# Fitting a nanobody to a cupin surface

The surface this nanobody covers, on a bacterial cupin type-2 domain-containing protein, is a patch of beta strands bordered by loops and short helical segments. Every structure and binding effect described here is computed, not measured.

Target sequence: MLVRSFDPGALFPAHEGTILAQGVFSAEEIGAPFGCAFGVLKPGMAQKPERVPVAKLYYVRYGEATLRIEDEERVIREGDVVFIPANAWHTVRNHADRDFSTFALWWTPQGGEP

Starting nanobody: QVQLVESGGGLVQAGDSLRLACAASGITISDFEMGWFRQAPGKEREYIARITRKGGTPYYADSVKGRYTISRDNAKNTAYLQMNSLKPEDTANYYCAAVRFDYYDARYGFISYWGQGTQVTVSS

Structure prediction before any mutation:
């Protein structure tokens, strides 16, 4: 049985220190076609805008933030589930005065070889 | 299987130096950022040092800056933490971590491996 919990002490700076992240399971470890991690974005911080060849799914664990995908923007908040298509320009900015956290998973879409 | 094994801990006097090593197997550390954390009794784990894959300027927490030096020897698949001018407040269990964040291959998306820790005790 494999069980891993969010642990603030296991957070590691990622994306040039703009996001704190904790890897949960590797794809190899669980035989899955995806990777997954917890993420924390401190107040006022923003994920570096990016376009990547994987699709992403975020579950918002707590807090709220402004999500932009291409030309669309909206606030996402606790309980939301977000799909970001592969190769879509996106960024997340924590506009609030408290931590924003997600559980994220990502995968290479079928037929979308890098 | 991936293993990170810390060594070099022990009991020393204030003002002494120690060098910790983190020997890796099952991974090639040149593909990873390497970091050191510590956890003092009754305290949360503290992130204290990081060296990137590309060998840029290392990161150090303010509590250790100027006294600790992180390095890596990719040929020996080992990371190091040189700790100088040790103080009683540096007493902690020290953990090595190997981290990779890469969206291009799901096998390497975000991977973190941790060592078991090595105890450093600094007496006055």
């Amino acid at each position: 049985m494999l069980v891993r919990s969010f642990d603030p002490g296991a957070l590691f700076p990622a994306h040039e220190g703009t996001i704190l992240a904790q890897g949960v399971f590797s794809a190899e470890e669980i035989g899955a076609p995806f990777g997954c991690a917890f993420g924390v974005l401190k107040p006022g911080m923003a994920q570096k805008p990016e376009r990547v060849p994987v699709a992403k799914l975020y579950y918002v664990r707590y807090g709220e933030a402004t999500l932009r995908i291409e030309d669309e923007e909206r606030v996402i908040r606790e309980g939301d589930v977000v799909f970001i298509p592969a190769n879509a320009w996106h960024t997340v900015r924590n506009h609030a005065d408290r931590d924003f956290s997600t559980f994220a998973l990502w995968w290479t879409p079928q037929g979308g070889e890098p | 299987q991936v293993q990170l094994v810390e060594s070099g801990g022990g009991l020393v006097q204030a003002g002494d130096s120690l060098r910790l090593a983190c020997a890796a197997s099952g991974i090639t550390i040149s593909d990873f950022e390497m970091g050191w954390f510590r956890q003092a009794p009754g305290k949360e784990r503290e992130y204290i040092a990081r060296i990137t894959r590309k060998g840029g300027t290392p990161y150090y927490a303010d509590s250790v800056k100027g006294r600790y030096t992180i390095s890596r020897d990719n040929a020996k698949n080992t990371a190091y933490l040189q700790m100088n001018s040790l103080k009683p407040e540096d007493t902690a269990n020290y953990y090595c971590a190997a981290v990779r964040f890469d969206y291009y291959d799901a096998r390497y998306g975000f991977i973190s491996y941790w060592g078991q820790g090595t105890q450093v005790t600094v007496s006055s």

Numbering runs sequentially along each chain, not by an antibody scheme. Initially, the nanobody's framework and its three binding loops (CDRs) gather around target Phe12, while CDR3 also reaches across to target Trp106. Each mutant carries substitutions in the template, meaning the best binder so far.

## 1. Y104T and Y108K

Problem: In CDR3, Tyr104 rests on target Pro53, while Tyr108 has no steady contact. Would Y104T with Y108K make the binder better?

Solution: Probably, yes, and this becomes the template. Thr104 keeps the proline contact and binder Ala106 gains target Trp106, although binder Tyr47 leaves target Phe12 and binder Tyr103 loses a hydrogen bond. The proline apparently needs no large ring beside it.

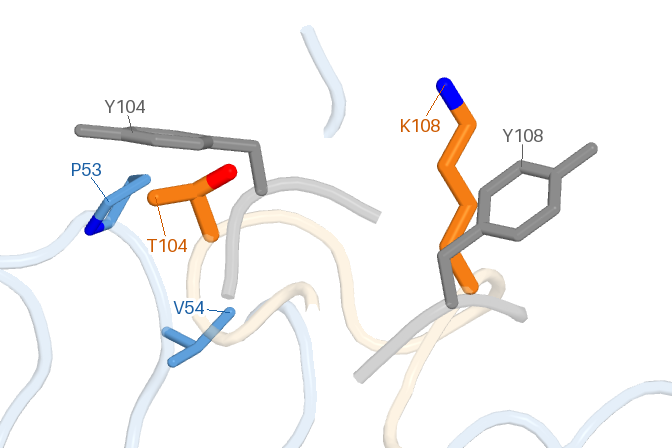
Y104T and Y108K with target Pro53 and Val54; old side chains are gray, new ones orange and target residues blue. Here and below, any dashes link polar atoms that lie close in one sampled model; a bond that most other predictions lack is treated as absent in the text.

## 2. F110W

Problem: Phe110 in CDR3 lies against target Ala21, Gln22, Gly23 and Trp106. Should F110W be considered a downgrade?

Solution: No, it is predicted to be a lateral move, and the template stays. Tryptophan keeps those contacts and adds target Ala14, suggesting room for a larger ring but little reward.

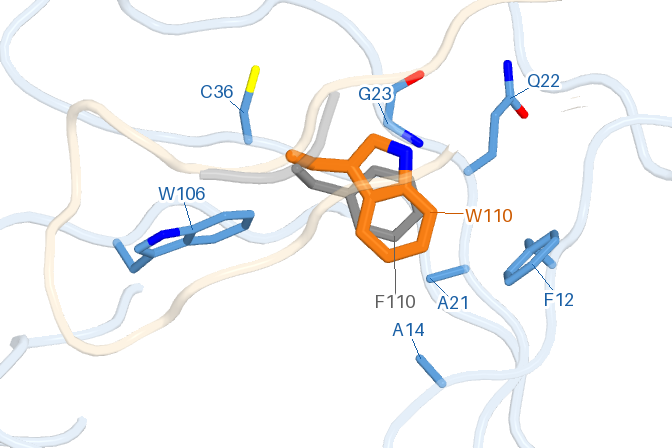
F110W among target Ala14, Ala21, Gln22, Gly23 and Trp106.

## 3. R100F, D102Q and R107Y

Problem: In CDR3, Arg100 has no steady contact, Asp102 grazes target Trp106, and Arg107 grazes target Ala27 and Glu28. True or false: R100F, D102Q and R107Y together weaken binding.

Solution: True, predicted binding is far weaker. The nanobody cannot be placed reliably, so no contacts explain why.

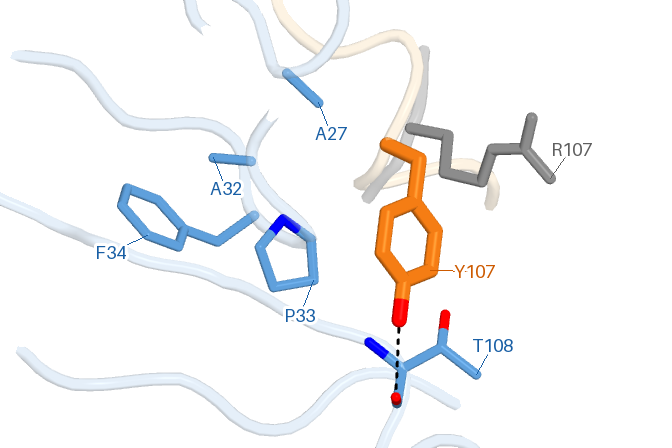
R107Y near target Ala27, Pro33 and Phe34.

## 4. R50Y, R107N and I111H

Problem: Arg50 in CDR2 meets target Phe12; in CDR3, Arg107 skims target Ala27 and Glu28, and Ile111 touches target Ser26. Is binding better after R50Y, R107N and I111H, or not?

Solution: It is predicted to be worse. Tyr50 gains hydrogen bonds to the backbone of target Glu16 and Gly17, but His111 loses its contact, and binder Phe110 leaves target Ala21, Gln22 and Trp106. The lost packing may outweigh the new bonds.

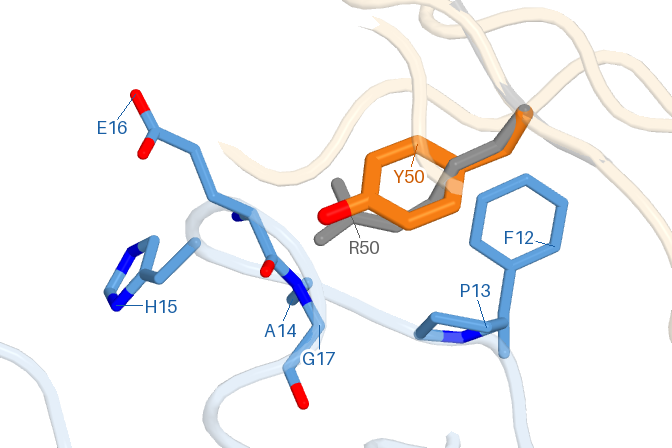
R50Y with target Phe12, Glu16 and Gly17, the old binder laid onto the new pose.

## 5. E33D and D105E

Problem: Glu33 in CDR1 contacts target Phe12, and Asp105 in CDR3 brushes target Val54. Imagine a mutant differing only by E33D and D105E. How would its affinity compare?

Solution: Its predicted affinity is lower. Both charges survive and the contacts hardly change, leaving the cause unclear.

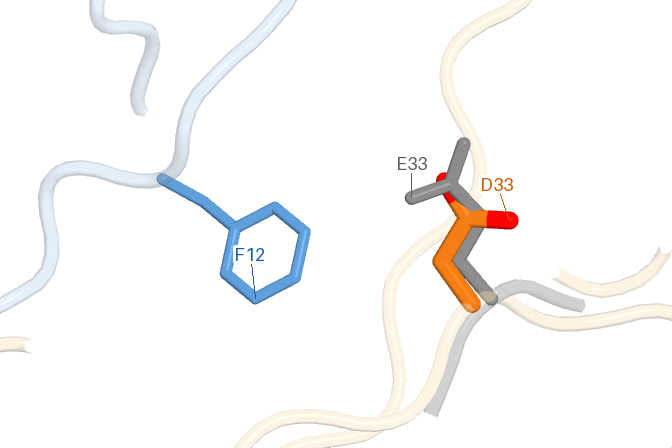
E33D beside target Phe12.

## 6. E33I, A106Y and S112Q

Problem: Binder Glu33 touches target Phe12; in CDR3, Ala106 sits against target Trp106 and Trp107, and Ser112 grazes target Gly23. Which tag fits E33I, A106Y and S112Q: better, worse or tie?

Solution: Worse, by prediction. Gln112 adds hydrogen bonds to the target backbone, and Tyr106 reaches target Ala27, Pro33, Phe34 and Thr108 but gives up Trp106. That exchange may be unfavorable, though E33I could also contribute.

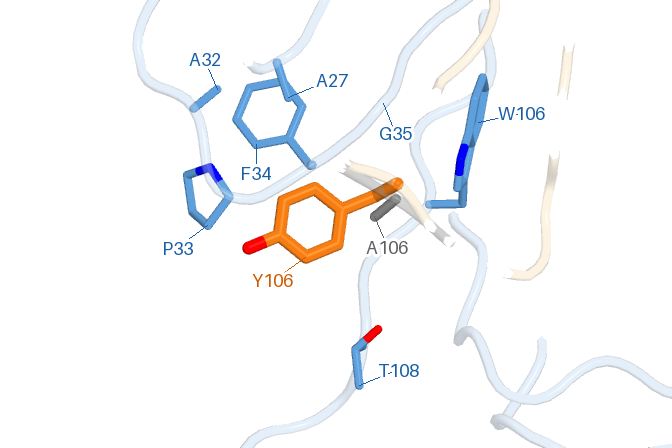
A106Y among target Ala27, Pro33, Phe34 and Trp106.

## 7. F101I, D102S and Y103L

Problem: In the template's CDR3, Phe101 has no steady contact, Asp102 skims target Trp106, and Tyr103 leans on that tryptophan. Would F101I, D102S and Y103L make the binder better?

Solution: Probably, yes, and all three carry forward. Leu103 nestles against target Val52, Val54 and Trp106. The backbone of Ser102 hydrogen-bonds to that tryptophan, and binder Ala106 forms a backbone-to-backbone bond with target Gly35. Leucine plausibly suits this nonpolar patch, but no single substitution can take the credit.

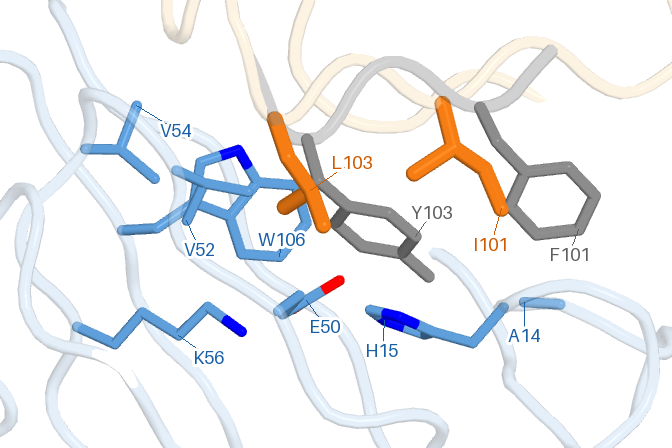
Y103L and F101I with target Ala14, Val52, Val54 and Trp106.

## 8. S102A and L103R

Problem: Binder Ser102 bonds to target Trp106 through its backbone, and binder Leu103 covers target Val52, Val54 and Trp106. Is S102A with L103R a downgrade?

Solution: Yes, a large predicted downgrade. Ala102 keeps the bond, while Arg103 trades the nonpolar contacts for a salt bridge with target Glu50. The charge pair seems poor compensation.

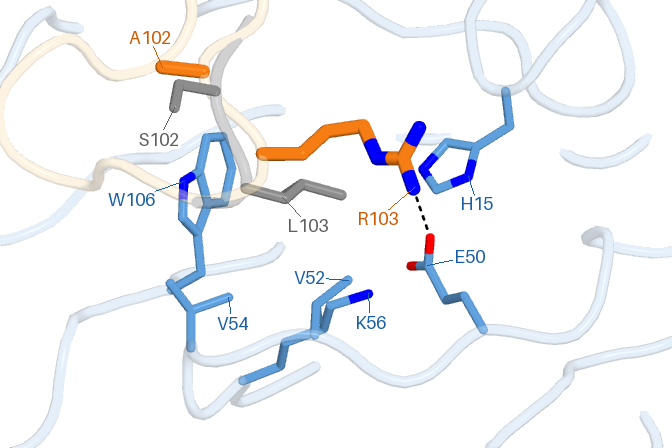
L103R and S102A near target Glu50, Val52, Val54 and Trp106.

## 9. S102D and T104Y

Problem: Binder Ser102 bonds to target Trp106, and binder Thr104 touches target Pro53. True or false: S102D with T104Y makes a weaker binder.

Solution: True, it is modelled as weaker. Both original residues return and keep those contacts, with Tyr104 adding target Val52. However, binder Ile111 loses target Ser26, perhaps because the loop settles differently.

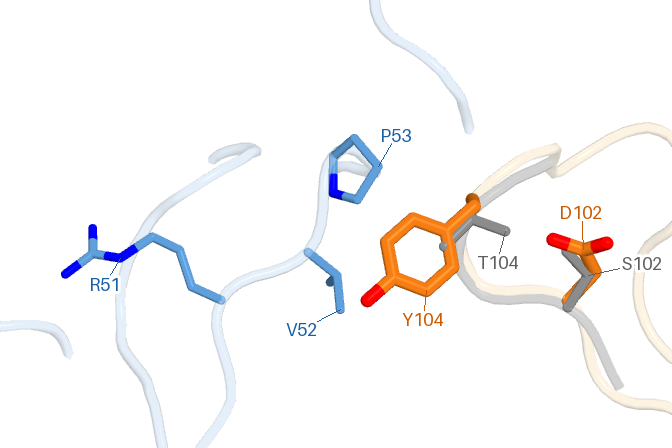
T104Y and S102D with target Val52 and Pro53.

## 10. F110R

Problem: Binder Phe110 covers target Ala21, Gln22, Gly23, Ala37 and Trp106. Is binding better after F110R, or not?

Solution: It is predicted to be far worse, with no dependable binding arrangement. This largely nonpolar site probably cannot repay the cost of stripping water from a charged group.

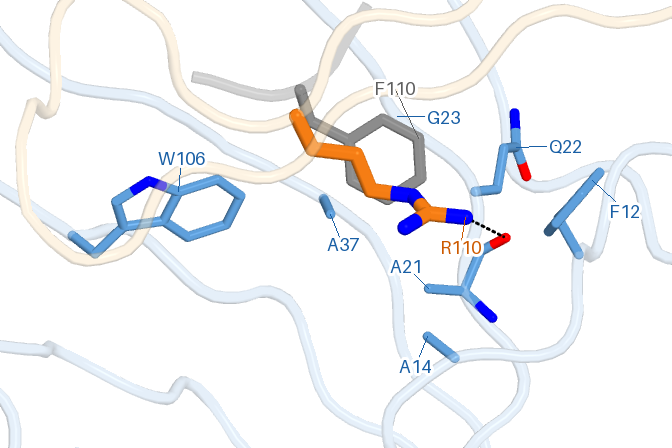
F110R among target Ala21, Gly23, Ala37 and Trp106.

## 11. G109L

Problem: Gly109 in CDR3 lightly contacts target Gly35 and Trp106. Imagine changing only G109L. How would affinity compare?

Solution: Computed affinity is much lower. Leu109 presses on target Trp106, but binder Leu103 loses target Val54 and Trp106, and framework Arg45 loses its hydrogen bond to target Gly9. A side chain here may crowd the loop or restrict a shape that glycine allows.

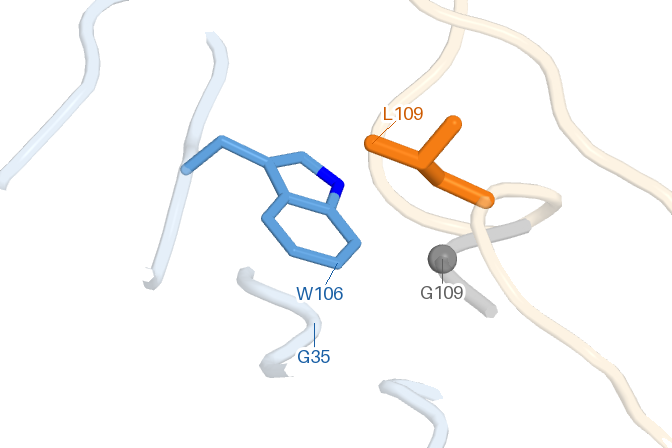
G109L beside target Gly35 and Trp106.

## 12. S102E and L103Y

Problem: Binder Ser102 and Leu103 both engage target Trp106, with the leucine also on target Val52 and Val54. Is S102E with L103Y better, worse or a tie?

Solution: The prediction is worse. Glu102 makes no steady contact, and Tyr103 misses target Val54. Either loss could matter.

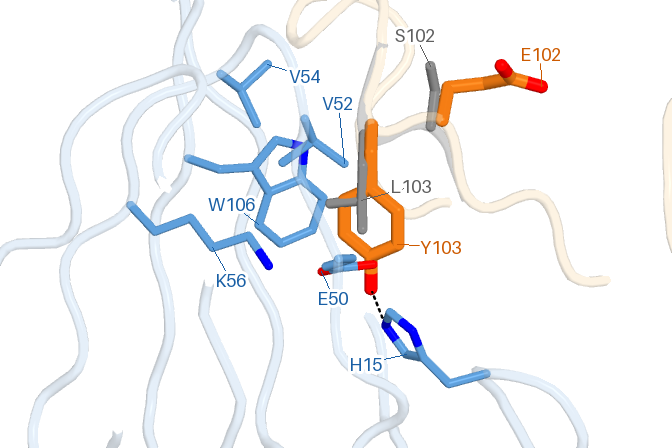
L103Y and S102E near target Val52, Val54 and Trp106.

## 13. I111T

Problem: Binder Ile111 rests against Ser26 in a target loop. Would I111T make the binder better?

Solution: Probably, yes, and it joins the template. Thr111 touches the same serine, so the contacts do not explain the gain. A smaller, more polar side chain may suit that polar neighbor.

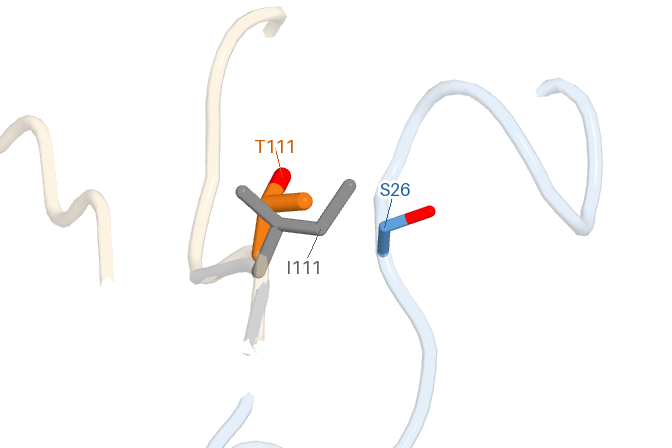
I111T beside target Ser26.

## 14. S102D, L103Q and F110K

Problem: Binder Ser102, Leu103 and Phe110 all meet target Trp106, the latter two also covering nonpolar patches beside it. Should S102D, L103Q and F110K count as a downgrade?

Solution: Yes, a severe one in the prediction, which finds no reliable placement. Replacing two hydrophobic side chains with polar or charged ones is a likely cause.

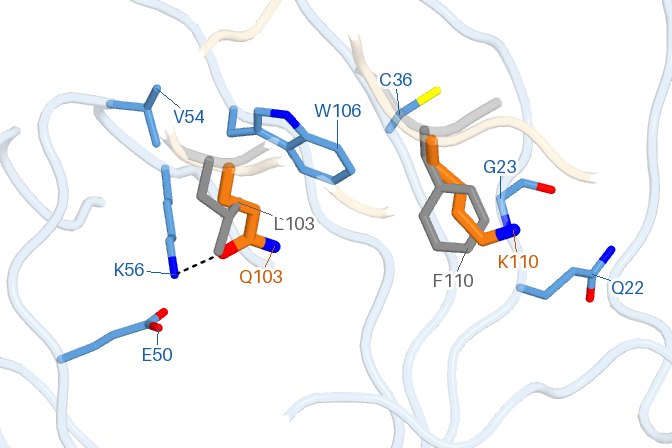
F110K and L103Q with target Gly23, Val54 and Trp106.

## 15. L103K and F110N

Problem: Binder Leu103 covers the target's valine pair, and binder Phe110 lies along target Ala21 to Gly23. True or false: L103K with F110N weakens binding.

Solution: True, expected binding is much weaker. Lys103 forms a salt bridge with target Glu50, and Asn110 hydrogen-bonds to the backbone of target Phe25 and Cys36. These polar links apparently cannot replace the abandoned packing.

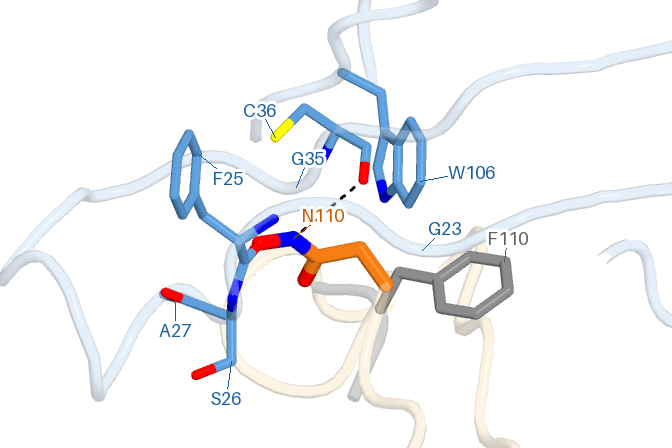
F110N near target Phe25, Cys36 and Trp106.

## 16. F32Y, L103S and T111I

Problem: Phe32 in CDR1 has no steady contact, binder Leu103 covers target Val52, Val54 and Trp106, and binder Thr111 meets target Ser26. Is binding better after F32Y, L103S and T111I, or not?

Solution: It is computed to be far worse. Tyr32 stays out of contact, Ser103 only skims its patch, and framework Arg45 loses a salt bridge with target Asp7. Serine is probably too small and polar, and T111I undoes an earlier gain.

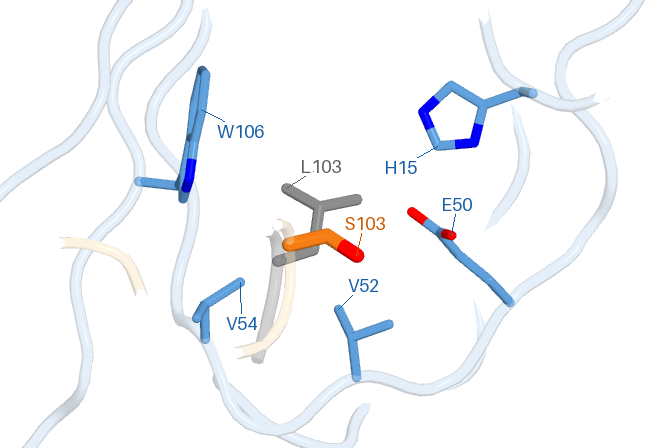
L103S with target Val52, Val54 and Trp106.

## 17. G35S and S112K

Problem: Gly35 in CDR1 grazes target Phe12, while binder Ser112 has no steady contact. Imagine the template with G35S and S112K. How would its affinity compare?

Solution: Predicted affinity is far lower, and the binder's position is uncertain. Serine might crowd target Phe12, but the two substitutions cannot be separated.

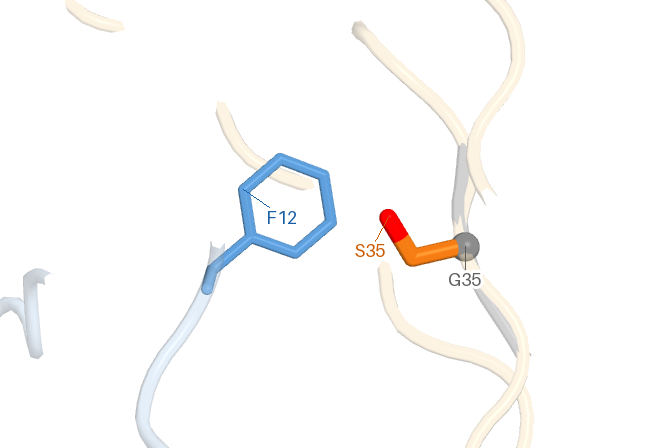
G35S beside target Phe12, with the mutant laid onto the template's pose.

## 18. R50Q, F110L and S112T

Problem: Binder Arg50 meets target Phe12 and Pro13, binder Phe110 covers the strands around target Gly23, and binder Ser112 lacks a steady partner. Which tag fits R50Q, F110L and S112T: better, worse or tie?

Solution: Much worse, by prediction. Leu110 reaches target Phe12 but loses Ala21, Gln22 and Ala37. Gln50 and Thr112 only brush the surface, and binder Glu33 leaves target Phe12. Thinner packing across both areas may explain the drop.

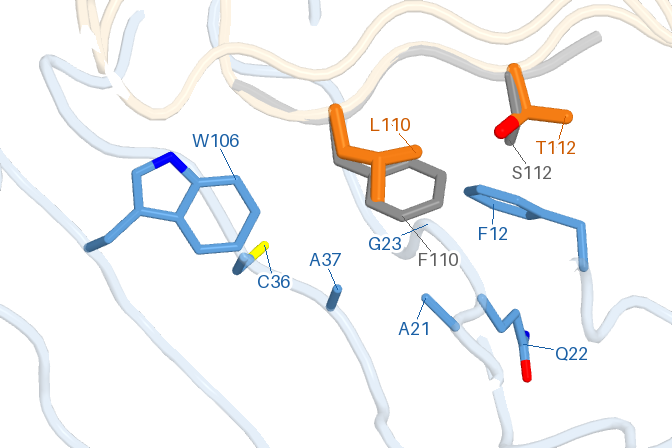
F110L and S112T with target Phe12, Gly23 and Trp106.

## 19. S102Y and G109W

Problem: Binder Ser102 bonds to target Trp106, and binder Gly109 skims target Gly35 and Trp106. Would S102Y with G109W make the binder better?

Solution: Probably not; it looks far worse. Trp109 reaches target Lys56 and Trp106, but Tyr102 has no steady contact and binder Leu103 again loses target Val54 and Trp106. The echo of G109L suggests that bulk here displaces the leucine.

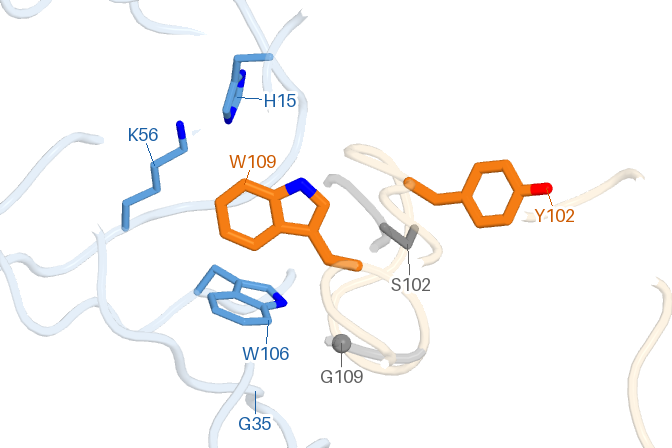
G109W and S102Y near target Gly35, Lys56 and Trp106.

## What this target wants

The best design is mutant 13, carrying F101I, D102S, Y103L, Y104T, Y108K and I111T. It is predicted to bind far better than the starting nanobody, with a confidently modelled interface.

Final sequence: QVQLVESGGGLVQAGDSLRLACAASGITISDFEMGWFRQAPGKEREYIARITRKGGTPYYADSVKGRYTISRDNAKNTAYLQMNSLKPEDTANYYCAAVRISLTDARKGFTSYWGQGTQVTVSS

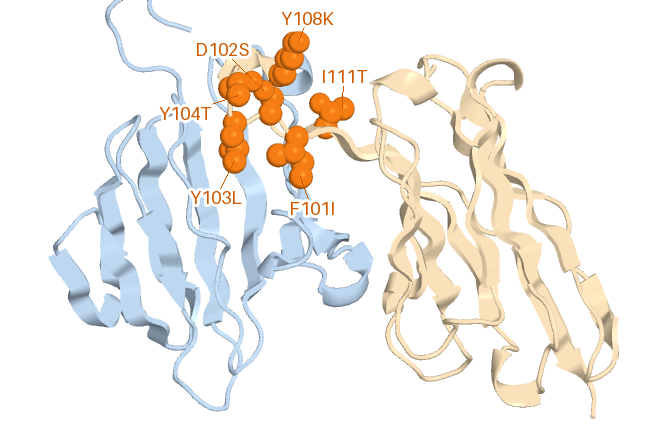
The final complex, with the target pale blue, the binder pale orange and side chains that differ from the start as orange spheres.

The predictions favor hydrophobic packing around target Trp106. Binder position 110 does best with an aromatic ring, phenylalanine or tryptophan, lying over target Ala21 to Gly23. Position 103 appears to prefer leucine against target Val52 and Val54, although it never changes alone. Nearby, compact binder residues are favored: Gly109 and Thr111 on the evidence of single substitutions, and Ser102, Thr104 and Ala106 on the evidence of combinations.

Target Phe12 forms a second center, surrounded by binder Glu33, Phe37, Arg50 and Val99, while framework Arg45 pairs with target Asp7. The predictions favor preserving this arrangement. They argue against bulk at binder position 109, and against charged or strongly polar residues at 103 and 110, even when these offer a new salt bridge or hydrogen bond.